Interviewer: The target is a DksA C4-type domain-containing protein from a Patescibacteria bacterium.

Target sequence: MPEIIVDLPPSFKAPEVDAVLDKIFGRSRTKSIKDATCIKCEDTDLSFKDELSVIEYSISGLCQTCQDDLFGDE

Starting nanobody, numbered sequentially along the chain: QVQLVESGGRLVQTGGSLRLSCAASGDTFSILIMGWFRQAPGKEREFVAAILVKDGNAYYADSVAGRFTISRDNAKNTVALQMNSLKPEDTAIYYCAAISSSRRLLRPLYWGQGTQVTVSS

Predicted structure:
């Protein structure tokens, strides 16, 4: 299966995005990702429905369920 | 593309109040989080307040909690920052910011041009 090389979003390490997400969720984005946990609900059973959701986890630290809540799965 | 325009910055006295406003235009349906940052002379830009568009929950830096209130007018795609009990250390350029998504990915912050708030003693 060909892999699409996806440019990492500039915000992956942007301090201002980290400040917002850390404050909203009360946890460090980078630590949550390093520990393979969800920044919001702390779930460690990280299963994702597609590659886009995995990439988003590397940006926000949100598990699949919390991503669906934030982005509005409509 | 999202455009942000701040207004309301001015000179006020210590203990005073001021309301800043930020209007969003362009692809506003993609906005997930709106907020405010500020930058004082000689300091790094710091987070002030944010509001989640979906549920309206607001979040504040410890330095402004209890004094500032962020609110959003859904009908107008505007966000306001009500600043009470102002102190000289609140003097800064205040920037409106937005985090949007594209295809369920968070995008970099969009920034307004800033509005100057000066609190005199």
């Amino acid at each position: 299966m060909p892999e699409i090389i996806v440019d990492l979003p500039p915000s992956f390490k942007a301090p201002e995005v980290d400040a917002v997400l850390d404050k909203i969720f009360g946890r460090s984005r980078t630590k949550s990702i390093k520990d393979a946990t969800c920044i919001k609900c702390e779930d460690t059973d990280l299963s994702f429905k597609d590659e886009l959701s995995v990439i988003e986890y590397s940006i926000s630290g949100l598990c699949q369920t919390c991503q669906d809540d934030l982005f509005g799965d409509e | 593309q999202v455009q942000l325009v701040e207004s309301g910055g001015r000179l006020v006295q210590t203990g005073g109040s001021l309301r800043l406003s930020c209007a969003a235009s362009g692809d506003t349906f993609s906005i997930l989080i709106m907020g405010w940052f500020r930058q004082a002379p000689g300091k790094e830009r710091e987070f002030v307040a944010a509001i989640l568009v979906k549920d309206g929950n607001a979040y504040y830096a410890d330095s402004v909690a209890g004094r500032f209130t962020i609110s959003r007018d859904n009908a107008k795609n505007t966000v306001a920052l009500q600043m009470n009990s102002l102190k000289p250390e609140d003097t800064a350029i205040y920037y409106c910011a937005a985090i949007s998504s594209s295809r369920r990915l968070l995008r970099p912050l969009y920034w307004g041009q800033g509005t100057q708030v000066t609190v005199s003693s």

All structures and outcomes here are computed predictions, not laboratory measurements.

What happens with R104S in the binder's CDR3?

Designer: R104 forms a salt bridge with target D68 and rests on F71, though it also lies near the positive K49. The variant is predicted to bind worse, with no reliable placement on the target. Serine probably lacks the reach and charge to replace arginine.

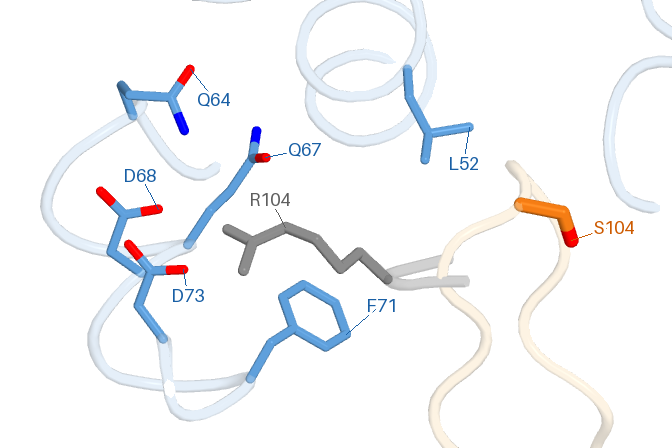
R104S overlaid on the starting pose near target D68 and F71, with the old side chain gray, the new one orange and target residues blue. The close-ups each come from a single predicted structure, whose polar contacts are dashed; a bond that most other predictions lack is treated as absent in the text.

Interviewer: And Y59I in CDR2?

Designer: The tyrosine lies against target K23 and I24. Computed binding goes down, and the new contacts are uncertain. Isoleucine is shorter and branches close to the backbone, so it may not span both residues.

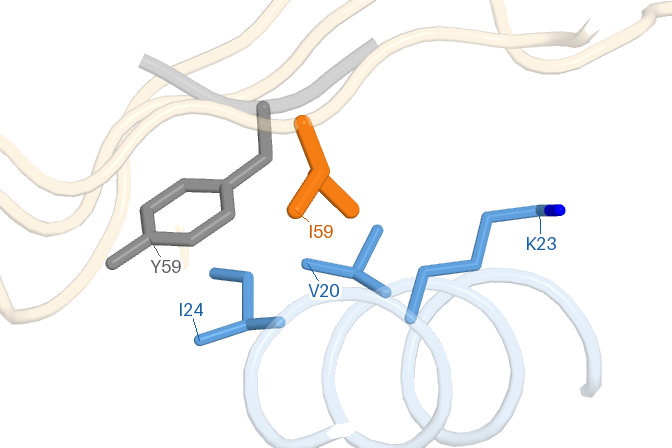
Y59I beside target V20, K23 and I24.

Interviewer: What about K54G/R104E?

Designer: K54, in CDR2, hydrogen-bonds to the backbone of target D69, while R104 pairs with target D68. This variant comes out behind in the prediction, without a settled pose. Glycine removes the bonding side chain and glutamate would face an acidic patch, so either could be responsible.

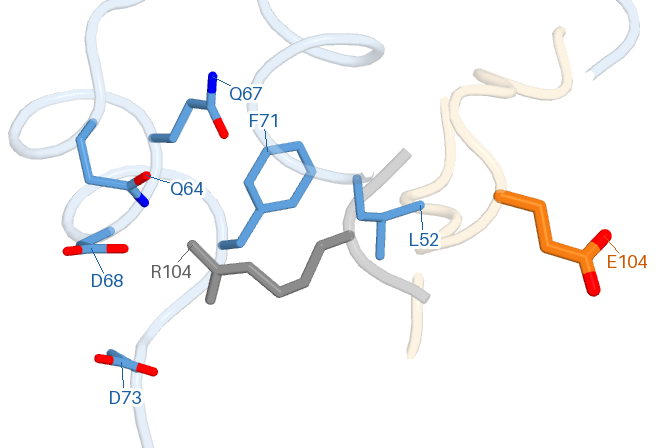
R104E overlaid on the starting pose near target D68, F71 and D73.

Interviewer: How does L106P/L109Y fare in CDR3?

Designer: L106 touches target L21, I59 and F71, and its backbone hydrogen-bonds to E56. L109 meets target E16 and V17. The pair is computed to be unfavorable and cannot be placed reliably. Proline may disturb the backbone bond, or tyrosine may crowd its neighbors.

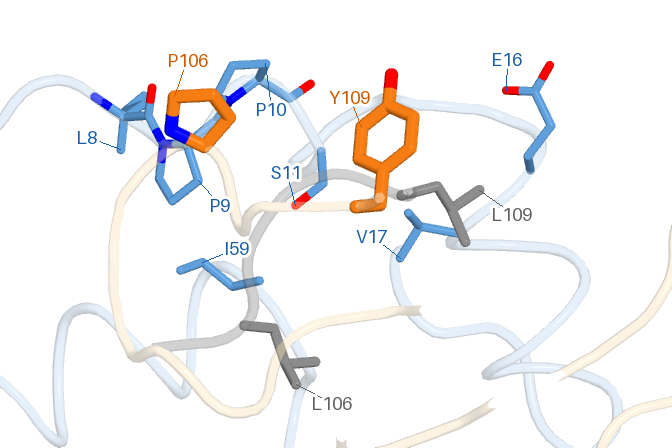
L106P/L109Y overlaid on the starting pose near target E16, V17 and I59.

Interviewer: What does Y59W/R104T do?

Designer: It replaces the tyrosine on target K23 and I24 and the arginine on target D68 and F71. Computed binding drops sharply, leaving the geometry unclear. Threonine cannot form a salt bridge and tryptophan may be too broad, but their effects cannot be separated.

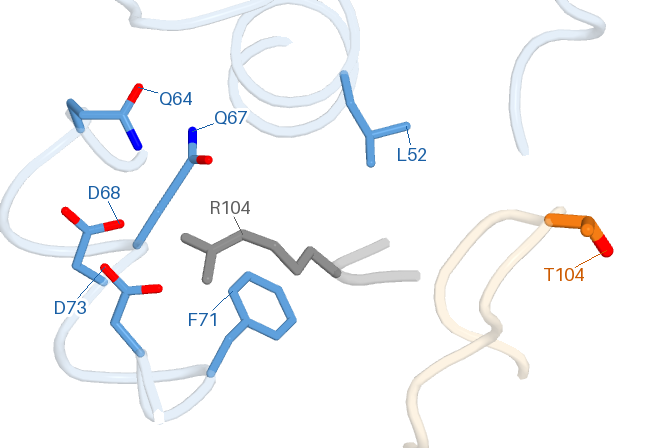
R104T overlaid on the starting pose near target D68 and F71.

Interviewer: And I33N/L106M?

Designer: I33, in CDR1, covers V20 and I24 on a target helix, and L106 sits among target L21, I59 and F71. The variant is expected to be a much weaker binder, with no dependable pose. Polar asparagine seems poorly suited to that greasy surface, and flexible methionine may add to the cost.

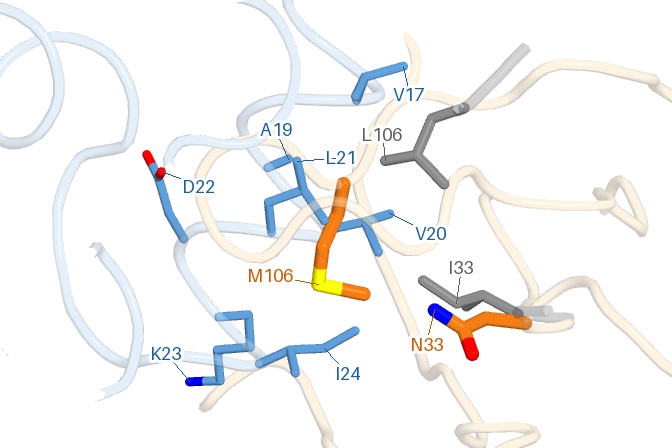
I33N/L106M overlaid on the starting pose near target V20, L21 and I24.

Interviewer: Suppose the swaps are R104M/L106W?

Designer: Both original residues touch target F71, with R104 also bridging to target D68. This combination is predicted to bind worse, and its contacts are unresolved. The lost charge could matter, as could fitting tryptophan into a space that holds leucine.

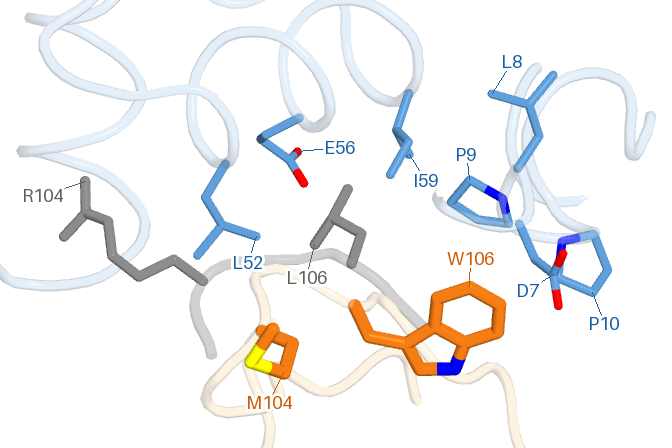
R104M/L106W overlaid on the starting pose near target L52, E56 and I59.

Interviewer: What comes of I33Y/Y59M?

Designer: I33 and Y59 share target I24, reaching V20 and K23 respectively. The variant falls far behind in the prediction, with no trustworthy arrangement. Tyrosine may be too bulky against the helix, although the methionine could also contribute.

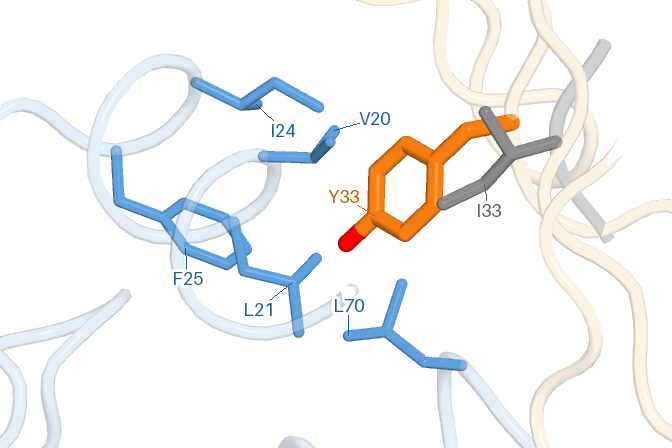
I33Y beside target V20, L21 and I24.

Interviewer: How about I99L in CDR3?

Designer: I99 rests against target V20. The swap is predicted to bind better and becomes the baseline. Leucine only grazes target V17, V20 and L21, so the contacts do not readily explain the gain. Its different branching might let the loop sit more comfortably.

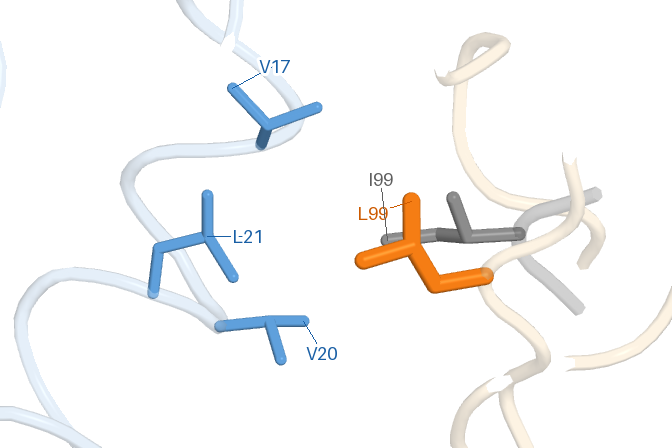
I99L beside target V17, V20 and L21.

Interviewer: From that baseline, what does A50Y/L105D do?

Designer: A50, in CDR2, touches target I24, and L105, in CDR3, lies along target L52, E56 and I59. The pair is computed to be strongly unfavorable, and no clear pose emerges. Target E56 could repel the aspartate, while tyrosine may not fit where alanine does.

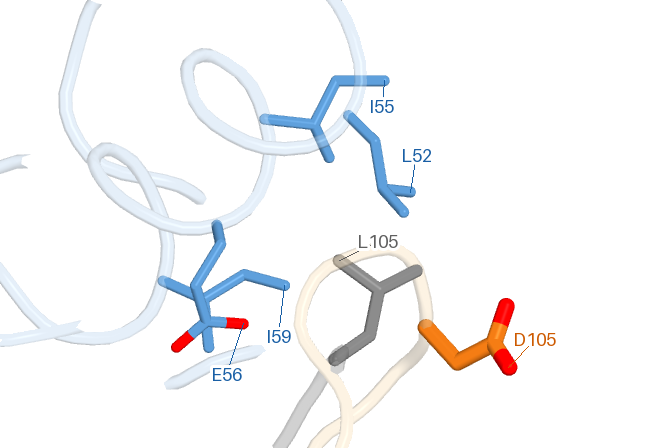
L105D overlaid on the baseline pose near target L52, E56 and I59.

Interviewer: And R104G/L105K?

Designer: In this baseline, R104 bridges to target D68 and E74, touches F71 and bonds to the G72 backbone. L105 covers target L52, E56 and I59. Computed binding goes down.

The binder shifts, with G104 making a backbone hydrogen bond to target E56 and K105 just brushing target E56 and I59. Binder R103 moves onto target L52 and E56, near the like-charged K49, while binder L106 loses its bond to target E56 and its contact with F71. The rearranged loop apparently recovers less than it gives up.

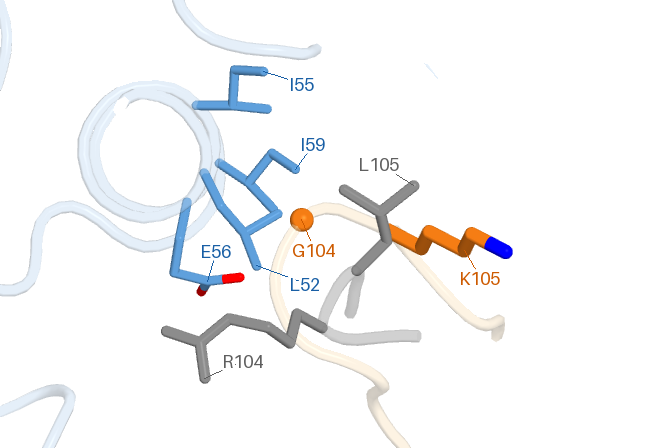
R104G/L105K near target L52, E56 and I59, with the previous binder overlaid on the new pose.

Interviewer: What about L32G/S101A?

Designer: L32, in CDR1, meets target L70 and F71, and S101, in CDR3, touches that same phenylalanine. The variant is expected to be a weaker binder, and its placement is uncertain. Both swaps shrink side chains, which may leave this hydrophobic patch less covered.

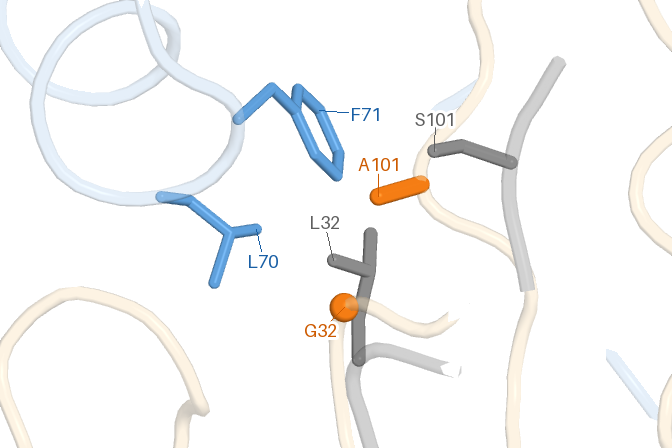
L32G/S101A beside target L70 and F71.

Interviewer: How does I33L/L105R compare?

Designer: I33 sits on target V20 and I24, and L105 on target L52, E56 and I59. The variant is predicted to bind much worse, with no reliable contacts to inspect. Arginine may suit the partly greasy site poorly despite the nearby glutamate, and altered branching at binder position 33 may also matter.

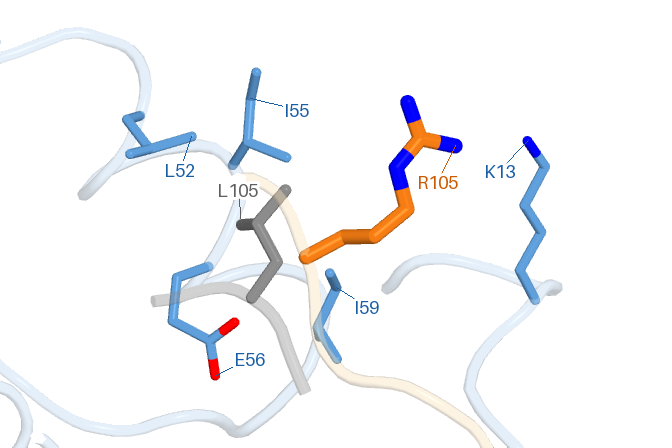
L105R overlaid on the baseline pose near target L52, E56 and I59.

Interviewer: And L32Y/L99R?

Designer: L32 covers target L70 and F71, while L99 skims target V17, V20 and L21. Computed binding falls steeply, and the pose is undetermined. Burying arginine's charge among those nonpolar residues is a plausible cause, though tyrosine's bulk is another.

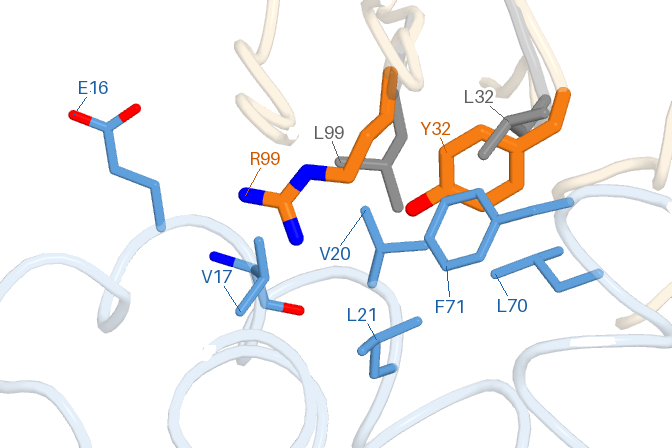
L32Y/L99R overlaid on the baseline pose near target V17, V20, L21, L70 and F71.

Interviewer: What happens with R103G/L105M in CDR3?

Designer: R103 makes only glancing contact with target L52, while L105 spans target L52, E56 and I59. The pair comes out behind in the prediction. G103 has no consistent partner, and M105 rests on target I55 instead. Methionine may cover the helix less well, or glycine may loosen the loop.

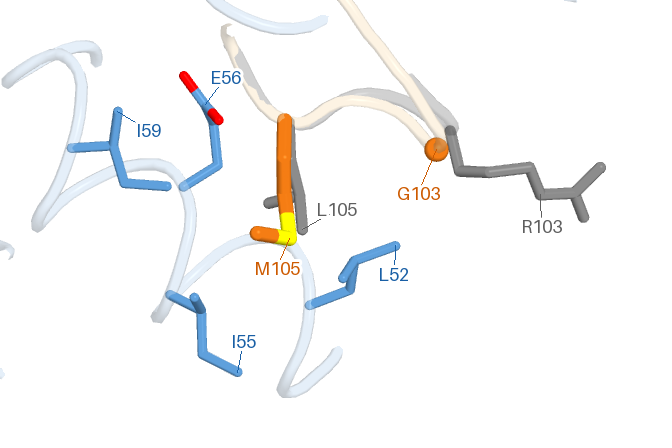
R103G/L105M beside target L52, I55, E56 and I59.

Interviewer: What does L32I/Y59K give?

Designer: L32 contacts target L70 and F71, and Y59 now lies on target I24. The pair is computed to be favorable, so both swaps join I99L in the baseline.

I32 keeps target F71, and K59 lies along target K23 and I24. Binder L52 and K54 gain contact with target L70, and binder L99 settles against target L21. Meanwhile, binder F37 loses target A19, and binder R104 leaves target D68 and F71. Lysine's long hydrocarbon stem may provide reach that isoleucine lacks at position 59, but neither swap can be credited alone.

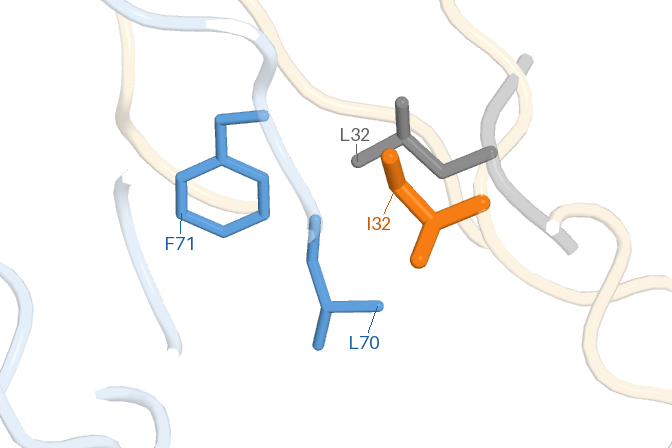
L32I beside target L70 and F71.

Interviewer: And L109P in CDR3?

Designer: L109 touches target E16 and V17. With proline there, the design is predicted to bind worse. P109 meets target E16 and V20, and nearby contacts reshuffle. Binder I33 and F47 lose target V20, and binder F37 loses target E16, while binder F47, L99 and L106 gain target I24, V20 and V17 respectively. In this setting, the trade seems to weaken the fit along the helix.

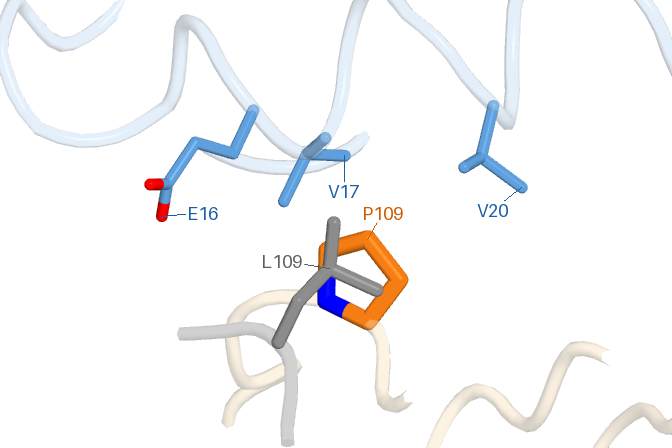
L109P beside target E16, V17 and V20.

Interviewer: How about R104K/L106G?

Designer: R104 now bridges to target D50, hydrogen-bonds to S53 and touches L52, still near K49. L106 contacts target L21, I59, S60 and F71, with its backbone bonded to E56. The variant is expected to be a far weaker binder, with no convincing pose. Glycine probably leaves a hydrophobic gap, and lysine may not reproduce arginine's hydrogen bonding despite keeping the charge.

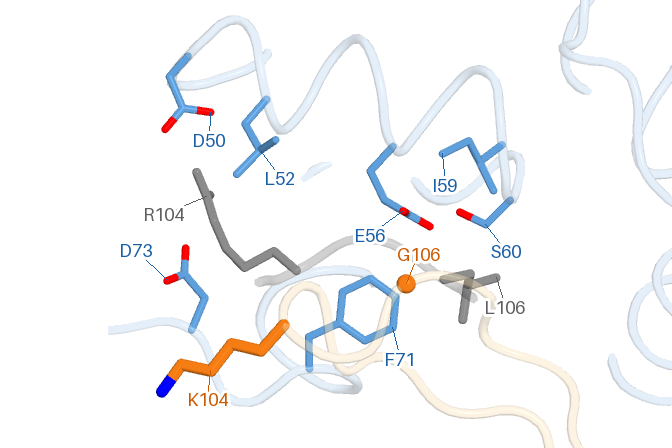
R104K/L106G overlaid on the baseline pose near target D50, E56, I59 and F71.

Interviewer: What happens with P108D/L109P?

Designer: P108, also in CDR3, has no lasting target contact, and L109 lies on target E16 and V17. Computed binding goes up, and both swaps are kept. D108 forms a salt bridge with target K13, P109 rests on target V17, and binder F37 regains target A19.

Since L109P alone is computed to be unfavorable, P108D makes the difference here, probably through the salt bridge or by avoiding consecutive prolines. Whether it would help without L109P is unknown.

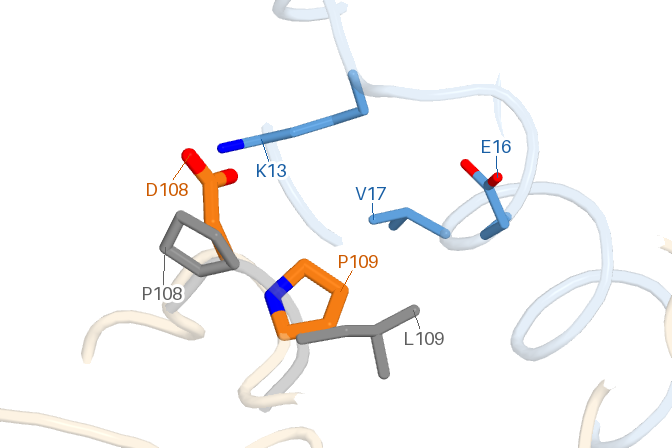
P108D/L109P beside target K13, E16 and V17.

Interviewer: Which design is best overall?

Designer: The one carrying L32I/Y59K/I99L/P108D/L109P. It is predicted to bind far better than the start, with moderate confidence in its modelled interface.

Final sequence: QVQLVESGGRLVQTGGSLRLSCAASGDTFSIIIMGWFRQAPGKEREFVAAILVKDGNAKYADSVAGRFTISRDNAKNTVALQMNSLKPEDTAIYYCAALSSSRRLLRDPYWGQGTQVTVSS

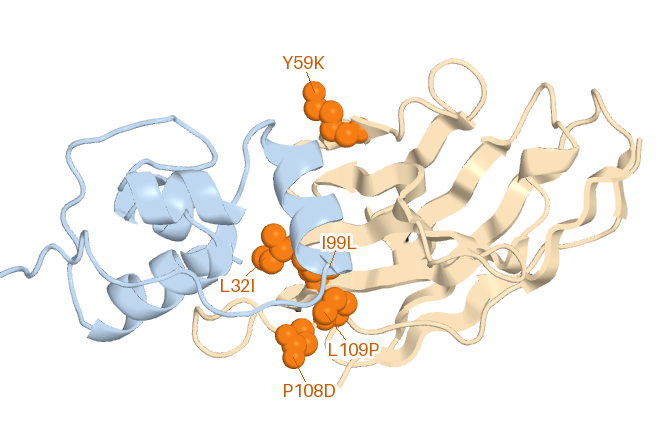
The final complex, with the target pale blue, the binder pale orange and side chains that differ from the start as orange spheres.

Interviewer: What does this target want from a binder?

Designer: The predictions favor medium-sized aliphatic side chains over its hydrophobic helix faces. Binder I33 covers target V20 and I24, L99 meets target L21, and I32 meets target F71. L105 lies on target L52 and E56, while L106 links target L21, I59 and F71. The binder's framework aromatics F37, F47 and W111 line the helix around target V20, though no swap probes them.

Around that core, they favor charged residues with nearby partners: binder R104 with target D50, and D108, alongside P109, with target K13. The unchanged binder R45 and D62 pair with target E16 and K23. Binder position 59 appears to suit a side chain that can lie along target K23 and I24, as lysine or tyrosine does.

The predictions argue against replacing R104 or introducing P109 alone. They also disfavor variants with charge at binder positions 99 or 105, polarity or bulk at 33, glycine or tyrosine at 32, or substitutes for L106, although those lessons come from paired swaps and are less certain.